# Reshaping a minibinder against an NAD(P)H-hydrate epimerase

The target was an NAD(P)H-hydrate epimerase from a Lachnospiraceae bacterium, an enzyme of the family that helps repair damaged nicotinamide cofactors. Its site spanned helices, strands and loops, with both hydrophobic and charged side chains.

Target sequence: MEEYFSGNLSVPLSDCRSKCLGKKLICVAGVGNNGGDGACIAGIIKEKAIKNVETQLIVCGNLEKASWEFLYQLSVYKKLGGNVKFYKEEGDLRKEALSIDDKKSVIIVDALFGTGLAREVAGSFAALIAEMNELKSEGAVVVAVDVPSGINTDNGKVMGIAAFADATITFGYNKKGLITKTGKEYAGRVIVKDIGIPEEAYRKVMNA

Starting binder, 68 residues with two helices: MLTREELLEIYEEMMSESFKEGQELMEKSNLSDEDKEELIESMKDMMKRVGAFLEFLYFGNDDGDYLN

The two are predicted to dock like this:
Amino acid sequence: MEEYFSGNLSVPLSDCRSKCLGKKLICVAGVGNNGGDGACIAGIIKEKAIKNVETQLIVCGNLEKASWEFLYQLSVYKKLGGNVKFYKEEGDLRKEALSIDDKKSVIIVDALFGTGLAREVAGSFAALIAEMNELKSEGAVVVAVDVPSGINTDNGKVMGIAAFADATITFGYNKKGLITKTGKEYAGRVIVKDIGIPEEAYRKVMNA
Amino acid sequence: MLTREELLEIYEEMMSESFKEGQELMEKSNLSDEDKEELIESMKDMMKRVGAFLEFLYFGNDDGDYLN
């Protein structure tokens, strides 16, 4: 069961690539830049789904307040034929996972909130996080972008409710909130990425 | 099976097209030059984060646990 992502500590997650990517990747995105990261990730996997991984983007939040980058990445994902669902009520996430009998074949990318969460999580966001946690308890693998949604990056406190992640990919440096007792419990395996792509590839993209 | 080199090629192709389209849209917008510069820098930062995340999803952490 833990064999897919972290159950065998002697085996990196990459060695279970065909099993770790599972059959369905569900990206849970807020409408800010953290959600933009999620939508971009989903788009690349959708375009190059070599192992027939189904993608689903679930968006939570007010589009009138969305960042330009999120809106742009959402439009790209839709142009690729990606499935988009706007989270409205409890059950909207679980329904997308129901098509997969073995929940260990479901990967959930947590891209709701990154750094900058200042208020307690409530409403639809709280319901969505609760669904992620329920699916994780049933075997789904949760990987958080930057921080588990709902964790305060300065002190590790749970802001109302927070996502339990199997792994958290955090950028630049490890956050103070992720090294606290509570932060560690929610973040799972914390991977700190200084800058994730080789300098050569970055320069080619920039065409500078 | 997807190799690291294949992932980098996919990343370069998709991000280059996305970046070019984004710049074209910004040039046609009513955005100030300052706002456009901020968006460009933010897009560059996003590409770095996305690349790192995808590397983890496909290959895991390279901090000495395993060599491909």

All structures and outcomes here were computed, and experiments might show different effects on binding. Each round made swaps in the working design, the best binder up to that point.

## Round 1: p.Phe56Lys

Phe56, in the binder's second helix, lay against the target's Val143, Ala167, Ile169 and Ile191. According to the structural model, p.Phe56Lys left binding essentially unaffected, and it was not kept. Lysine retained Ile169 and Ile191, suggesting that its hydrocarbon stem could partly replace the ring.

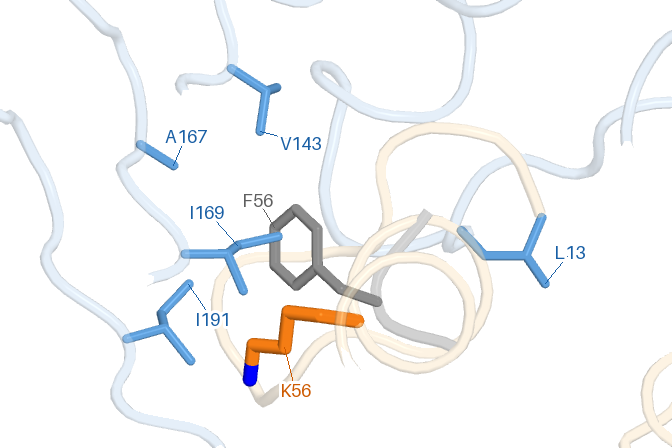
The p.Phe56Lys swap near the target's Val143, Ala167, Ile169 and Ile191, with the old side chain gray, the new one orange and target residues blue. Only one of the repeated predictions is pictured each time, with dashes for its possible hydrogen bonds; some don't hold up in repeat predictions, and the text doesn't count them.

## Round 2: p.Glu12Gln, p.Leu25Trp and p.Leu54Met

In the first helix, Glu12 touched the target's Ala201 and Val205 and formed a salt bridge with Lys204, while Leu25 touched Tyr72. Second-helix Leu54 met the target's Ile44 and Ile45. After these swaps, the binder was predicted to hold on about as tightly as the working design, which stood. Gln12 kept only Ala201, so the bridge seemed dispensable. Trp25 and Met54, both still hydrophobic, preserved their partners.

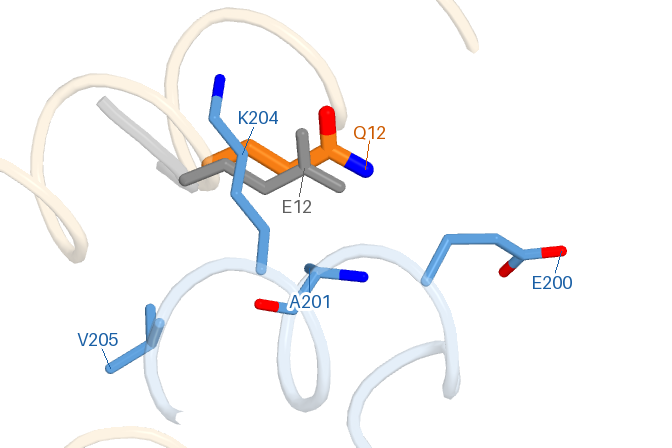
The p.Glu12Gln swap beside the target's Ala201, Lys204 and Val205.

## Round 3: p.Met1Glu and p.Met46Gln

The binder was altered at Met1, which grazed the target's Arg17, and at second-helix Met46, which rested on Cys40 and Gln73. Its predicted grip tightened, and this became the working design. Glu1 made no lasting contact, while Gln46 hydrogen-bonded to the target's Asp37 and Gln73. An amide plausibly suited these polar neighbors better than methionine, although neither swap was tested alone.

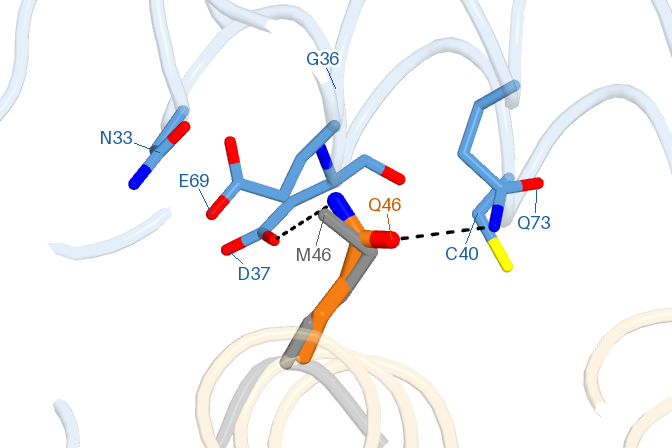
The p.Met46Gln swap among the target's Asp37, Cys40 and Gln73.

## Round 4: p.Leu2Asp and p.Met26Leu

Leu2, near the binder's tip, had no stable partner, and first-helix Met26 leaned on the target's Trp68. The model left binding about the same with these swaps, and neither was adopted. The pose shifted, but Asp2 stayed free and Leu26 still met Trp68, apparently an adequate hydrophobic substitute.

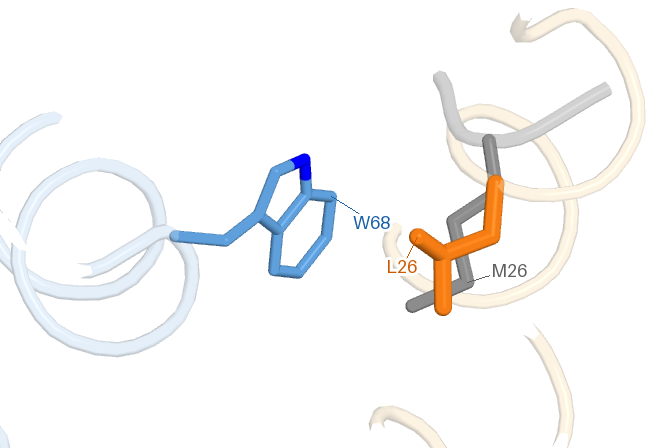
The p.Met26Leu swap beside the target's Trp68.

## Round 5: p.Leu67Phe

Leu67, in the binder's tail, made no persistent contact. After p.Leu67Phe, the binder was expected to hold about as tightly as the working design, which stayed. Although the pose moved, the ring found no partner either, probably explaining the indifference.

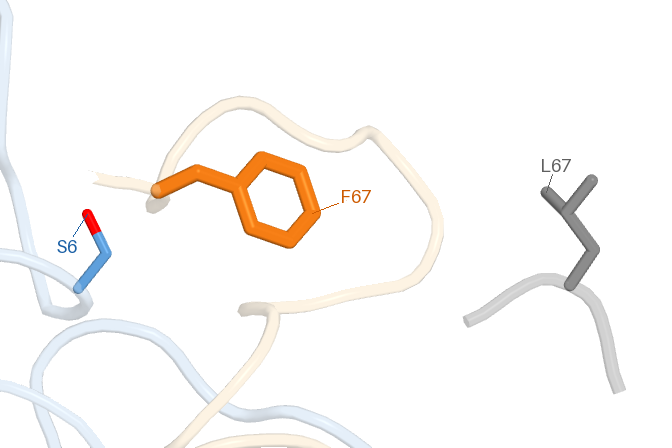
The p.Leu67Phe swap with the target's Ser6, the old binder overlaid on the new pose.

## Round 6: p.Gly22Ala, p.Leu39Ile and p.Asn61Asp

First-helix Gly22 made a backbone hydrogen bond to the target's Tyr72, second-helix Leu39 touched Trp68, and Asn61, in the tail, brushed the target's Leu9. With all three altered, the computed grip tightened, and the swaps were carried forward.

Ala22 nestled against the target's Trp68 and Tyr72, and Ile39 reached both Trp68 and Glu69. Asp61 lay against the target's Ile191 and formed a salt bridge with Arg189. Closer packing, charge pairing and alanine's preference for helices could each have helped, but their shares could not be separated.

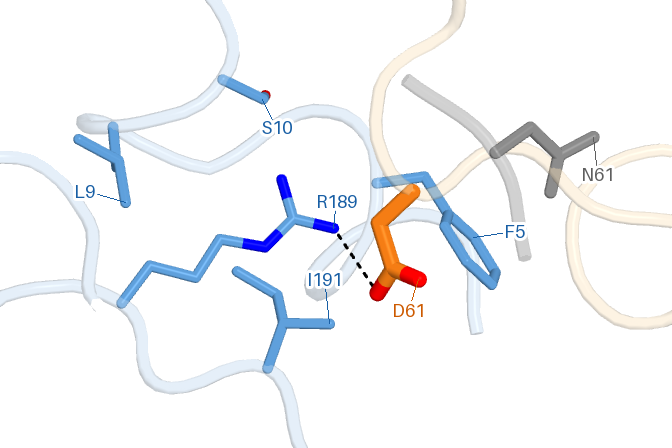
The p.Asn61Asp swap near the target's Leu9, Arg189 and Ile191.

## Round 7: p.Ala52Asn and p.Phe59Asp

In the second helix, Ala52 touched the target's Phe171 and Lys193, and Phe59 made a backbone hydrogen bond to Arg17. According to the model, these swaps decreased binding, and they were dropped. In a shifted pose, Asn52 kept only Lys193 and Asp59 had no steady partner. Both residues favor helices less than their predecessors, which may have contributed.

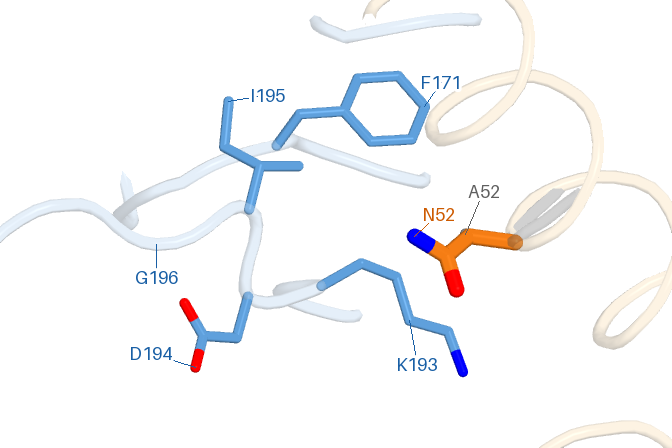
The p.Ala52Asn swap near the target's Phe171 and Lys193.

## Round 8: p.Tyr11Lys, p.Glu13Tyr and p.Lys44Val

In the first helix, Tyr11 rested on the target's Ile197 and Glu13 formed a salt bridge with Lys48. The binder's second-helix Lys44 lay along the target's Tyr202 and Met206. After these swaps, the modelled hold was looser than that of the working design, which was retained. The pose shifted, Lys11 and Val44 lost contact, and Tyr13 touched the target's Glu47 and Lys48 without a bridge. Lost packing, lost charge pairing or both probably mattered.

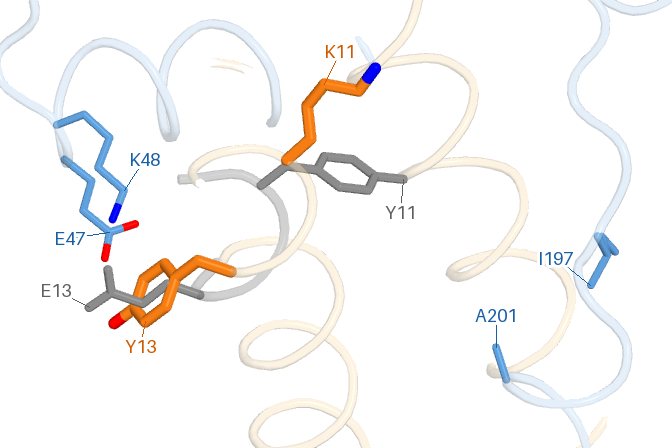
The p.Glu13Tyr and p.Tyr11Lys swaps near the target's Glu47, Lys48 and Ile197.

## Round 9: p.Leu25Phe, p.Lys44Tyr and p.Leu54Asp

The binder was altered at Leu25, which touched the target's Tyr72, at Lys44, which met Tyr202 and Met206, and at Leu54, which met Ile44 and Ile45. Its predicted grip loosened greatly, and the swaps were discarded. No reliable pose emerged, so new contacts could not be read. Asp54 was the likeliest cause, since it put a charge against hydrocarbon where leucine and methionine had fitted, but the other swaps could not be cleared.

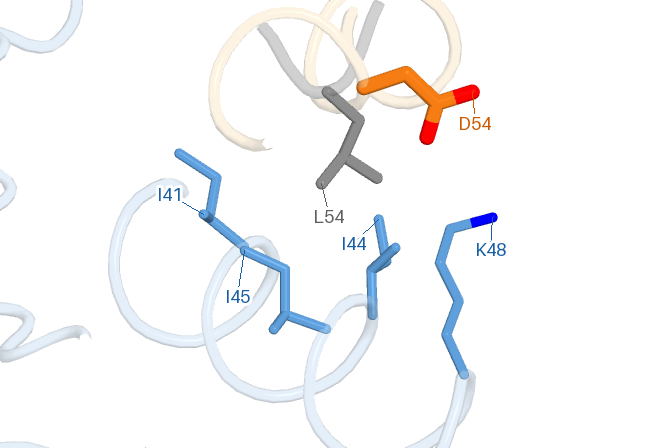
The p.Leu54Asp swap with the target's Ile41, Ile44 and Ile45.

## Round 10: p.Ala22Leu, p.Glu55Val and p.Gly60Trp

Ala22 sat against the target's Trp68 and Tyr72, second-helix Glu55 formed a salt bridge with Lys193, and Gly60, just past that helix, skimmed Arg17. The model indicated that these swaps sharply decreased binding, and none was kept. Leu22 lost Tyr72 and Val55 made no contact. Trp60 spread over the target's Val141, Val143, Asp166 and Ala167, yet this did not rescue the design. Crowding at position 22 or the loss of a flexible glycine may have outweighed it.

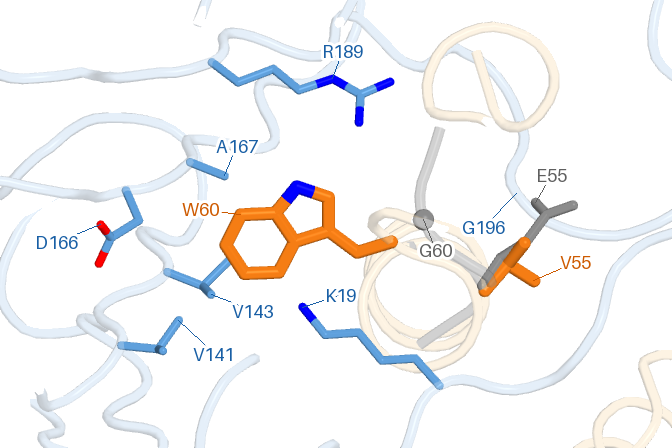
The p.Gly60Trp and p.Glu55Val swaps with the target's Val141, Val143, Asp166 and Ala167.

## Round 11: p.Met14Tyr

First-helix Met14 touched the target's Ile44, Glu47 and Lys48. After p.Met14Tyr, the binder was predicted to hold on more tightly, and it became the working design. Tyrosine kept Ile44 and Glu47, gave up Lys48, and reached Gly43 and Leu80. Its broad ring probably filled the space over the target's Gly43, which has no side chain. Here the gain could be assigned to a single swap.

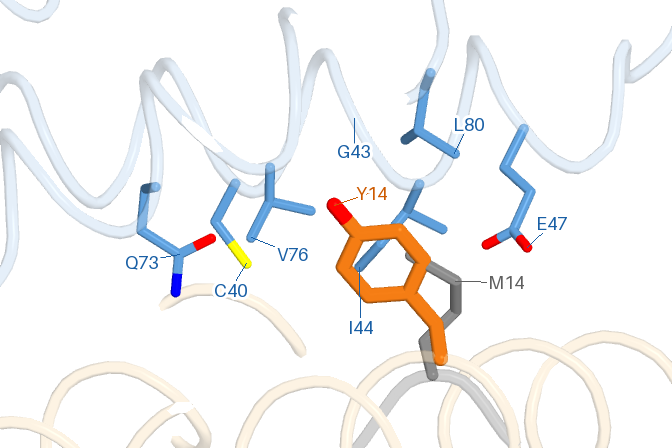
The p.Met14Tyr swap among the target's Gly43, Ile44, Glu47 and Leu80.

## Round 12: p.Ala52Glu and p.Leu67Phe

The binder was altered at Ala52, which touched the target's Phe171 and Lys193, and at the unengaged Leu67. Its computed grip stayed about as it was, so the working design stood. Phe67 again found no partner. Glu52 left Phe171, hydrogen-bonded to the target's backbone at Gly196 and Ile197, and formed a salt bridge with Lys193. The binder's Glu55 lost its own bridge to that lysine, so gains and losses may have cancelled.

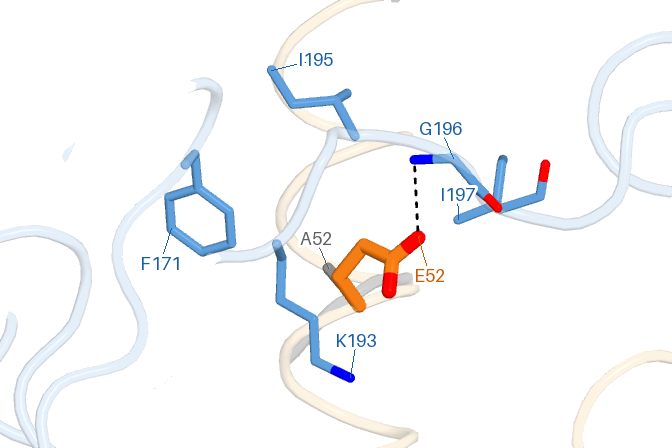
The p.Ala52Glu swap near the target's Phe171, Lys193, Gly196 and Ile197.

## Round 13: p.Ile39Lys

Ile39 rested on the target's Trp68 and Glu69. According to the model, p.Ile39Lys decreased binding, and it was set aside. Lysine still touched Trp68 but left Glu69, forming no salt bridge despite their opposite charges. A compact hydrophobic side chain seemed to suit this spot better than a flexible, charged one.

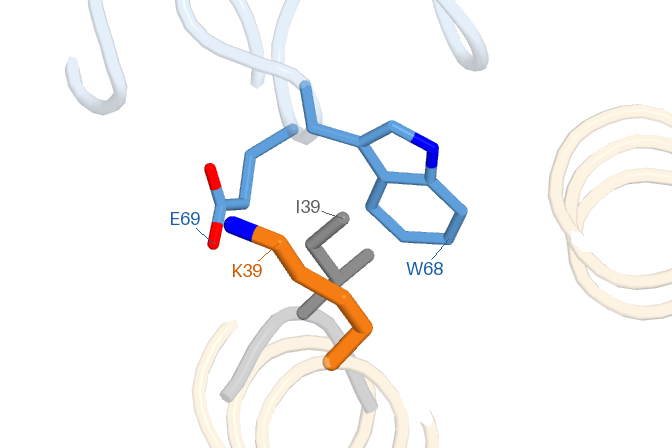
The p.Ile39Lys swap beside the target's Trp68 and Glu69.

## Round 14: p.Glu21Arg, p.Val50Arg and p.Phe56Glu

First-helix Glu21 touched the target's Tyr72 and formed a salt bridge with Lys79. Second-helix Val50 sat against the target's Asp37, Cys40 and Ile41, and Phe56 covered the patch around Ile169. After these swaps, the predicted hold was far looser than that of the working design, which remained.

The pose shifted, and Arg21 lost the bridge. Arg50 paired with the target's Asp37 and Glu69 but left Ile41, while Glu56 paired with Lys193 but left Val143 and Ala167. The new bridges apparently could not repay the disruption. Since lysine had been tolerated at position 56 with the same packing losses, bulky Arg50 and the charge reversal at 21 were plausible suspects.

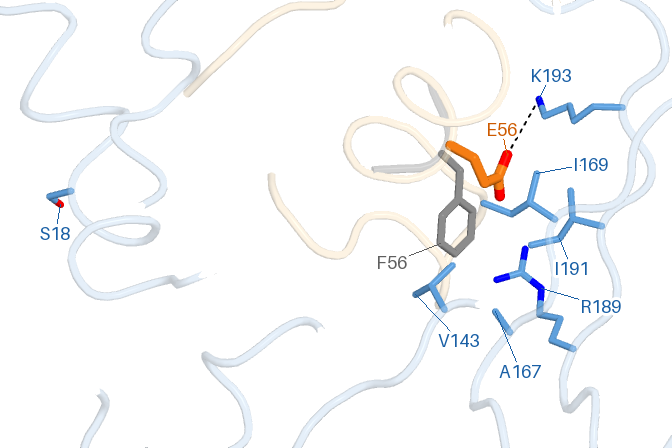
The p.Phe56Glu swap near the target's Val143, Ile169, Ile191 and Lys193.

## Round 15: p.Arg49Asn

The binder was altered at second-helix Arg49, which touched the target's Phe171 and formed a salt bridge with Asp37. Its modelled grip was essentially unchanged, and the swap was not adopted. Asn49 kept Phe171 and hydrogen-bonded to Asp37, so a neutral donor seemed sufficient.

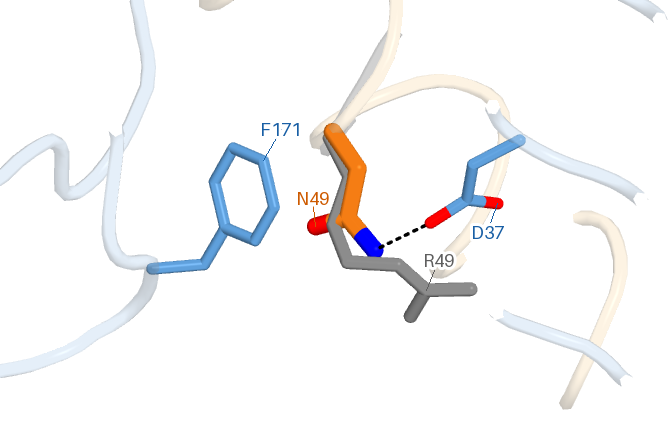
The p.Arg49Asn swap beside the target's Asp37 and Phe171.

## Round 16: p.Met26Phe

Met26 leaned on the target's Trp68. In the model, p.Met26Phe decreased binding, and methionine stayed. Phe26 still touched Trp68, so the local contacts did not explain the decline. Farther off, the binder's Tyr14 lost the target's Leu80, hinting that the rigid ring disturbed the helix's seating in a way leucine had not.

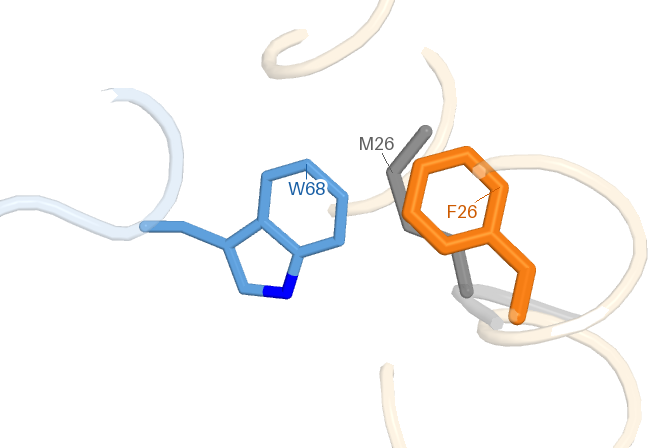
The p.Met26Phe swap beside the target's Trp68.

## What the predictions favor

The best binder came from round 11 and carried p.Met1Glu, p.Met14Tyr, p.Gly22Ala, p.Leu39Ile, p.Met46Gln and p.Asn61Asp. It was predicted to bind far better than the start, with a confidently modelled interface.

Final sequence: ELTREELLEIYEEYMSESFKEAQELMEKSNLSDEDKEEIIESMKDQMKRVGAFLEFLYFGDDDGDYLN

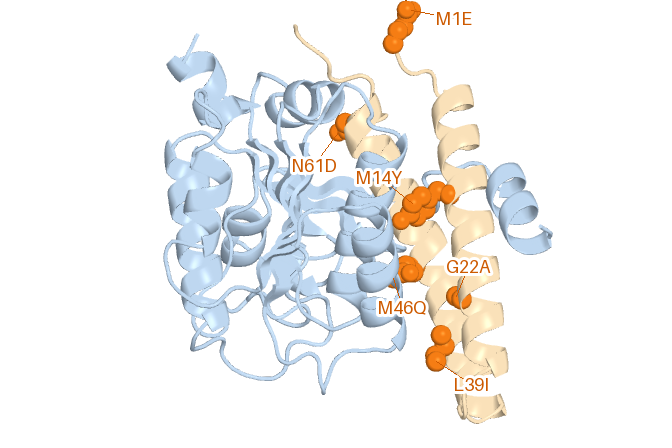
The final complex, with the target pale blue, the binder pale orange and side chains that differ from the start as orange spheres.

The predictions favored a hydrophobic center, with binder Val50, Leu54 and the unvaried Phe53 covering the target's Ile41, Ile44, Ile45 and neighboring strands. Tyrosine at binder position 14 had the clearest support. Around the target's Trp68 and Tyr72, they favored a small residue at binder position 22, methionine or leucine at 26, and isoleucine at 39.

Polar partners also featured, though they were supported only in combination: binder Gln46 facing the target's Asp37 and Gln73, and binder Asp61 facing Arg189. Binder positions 49, 56 and 67 tolerated the single swaps tried.

The models argued against lysine at binder position 39 and phenylalanine at 26. Less directly, they warned against charges at 50 and 54, reversing the charge at 21, and giving up the packing of Tyr11 and Lys44. New salt bridges alone did not guarantee better predicted binding.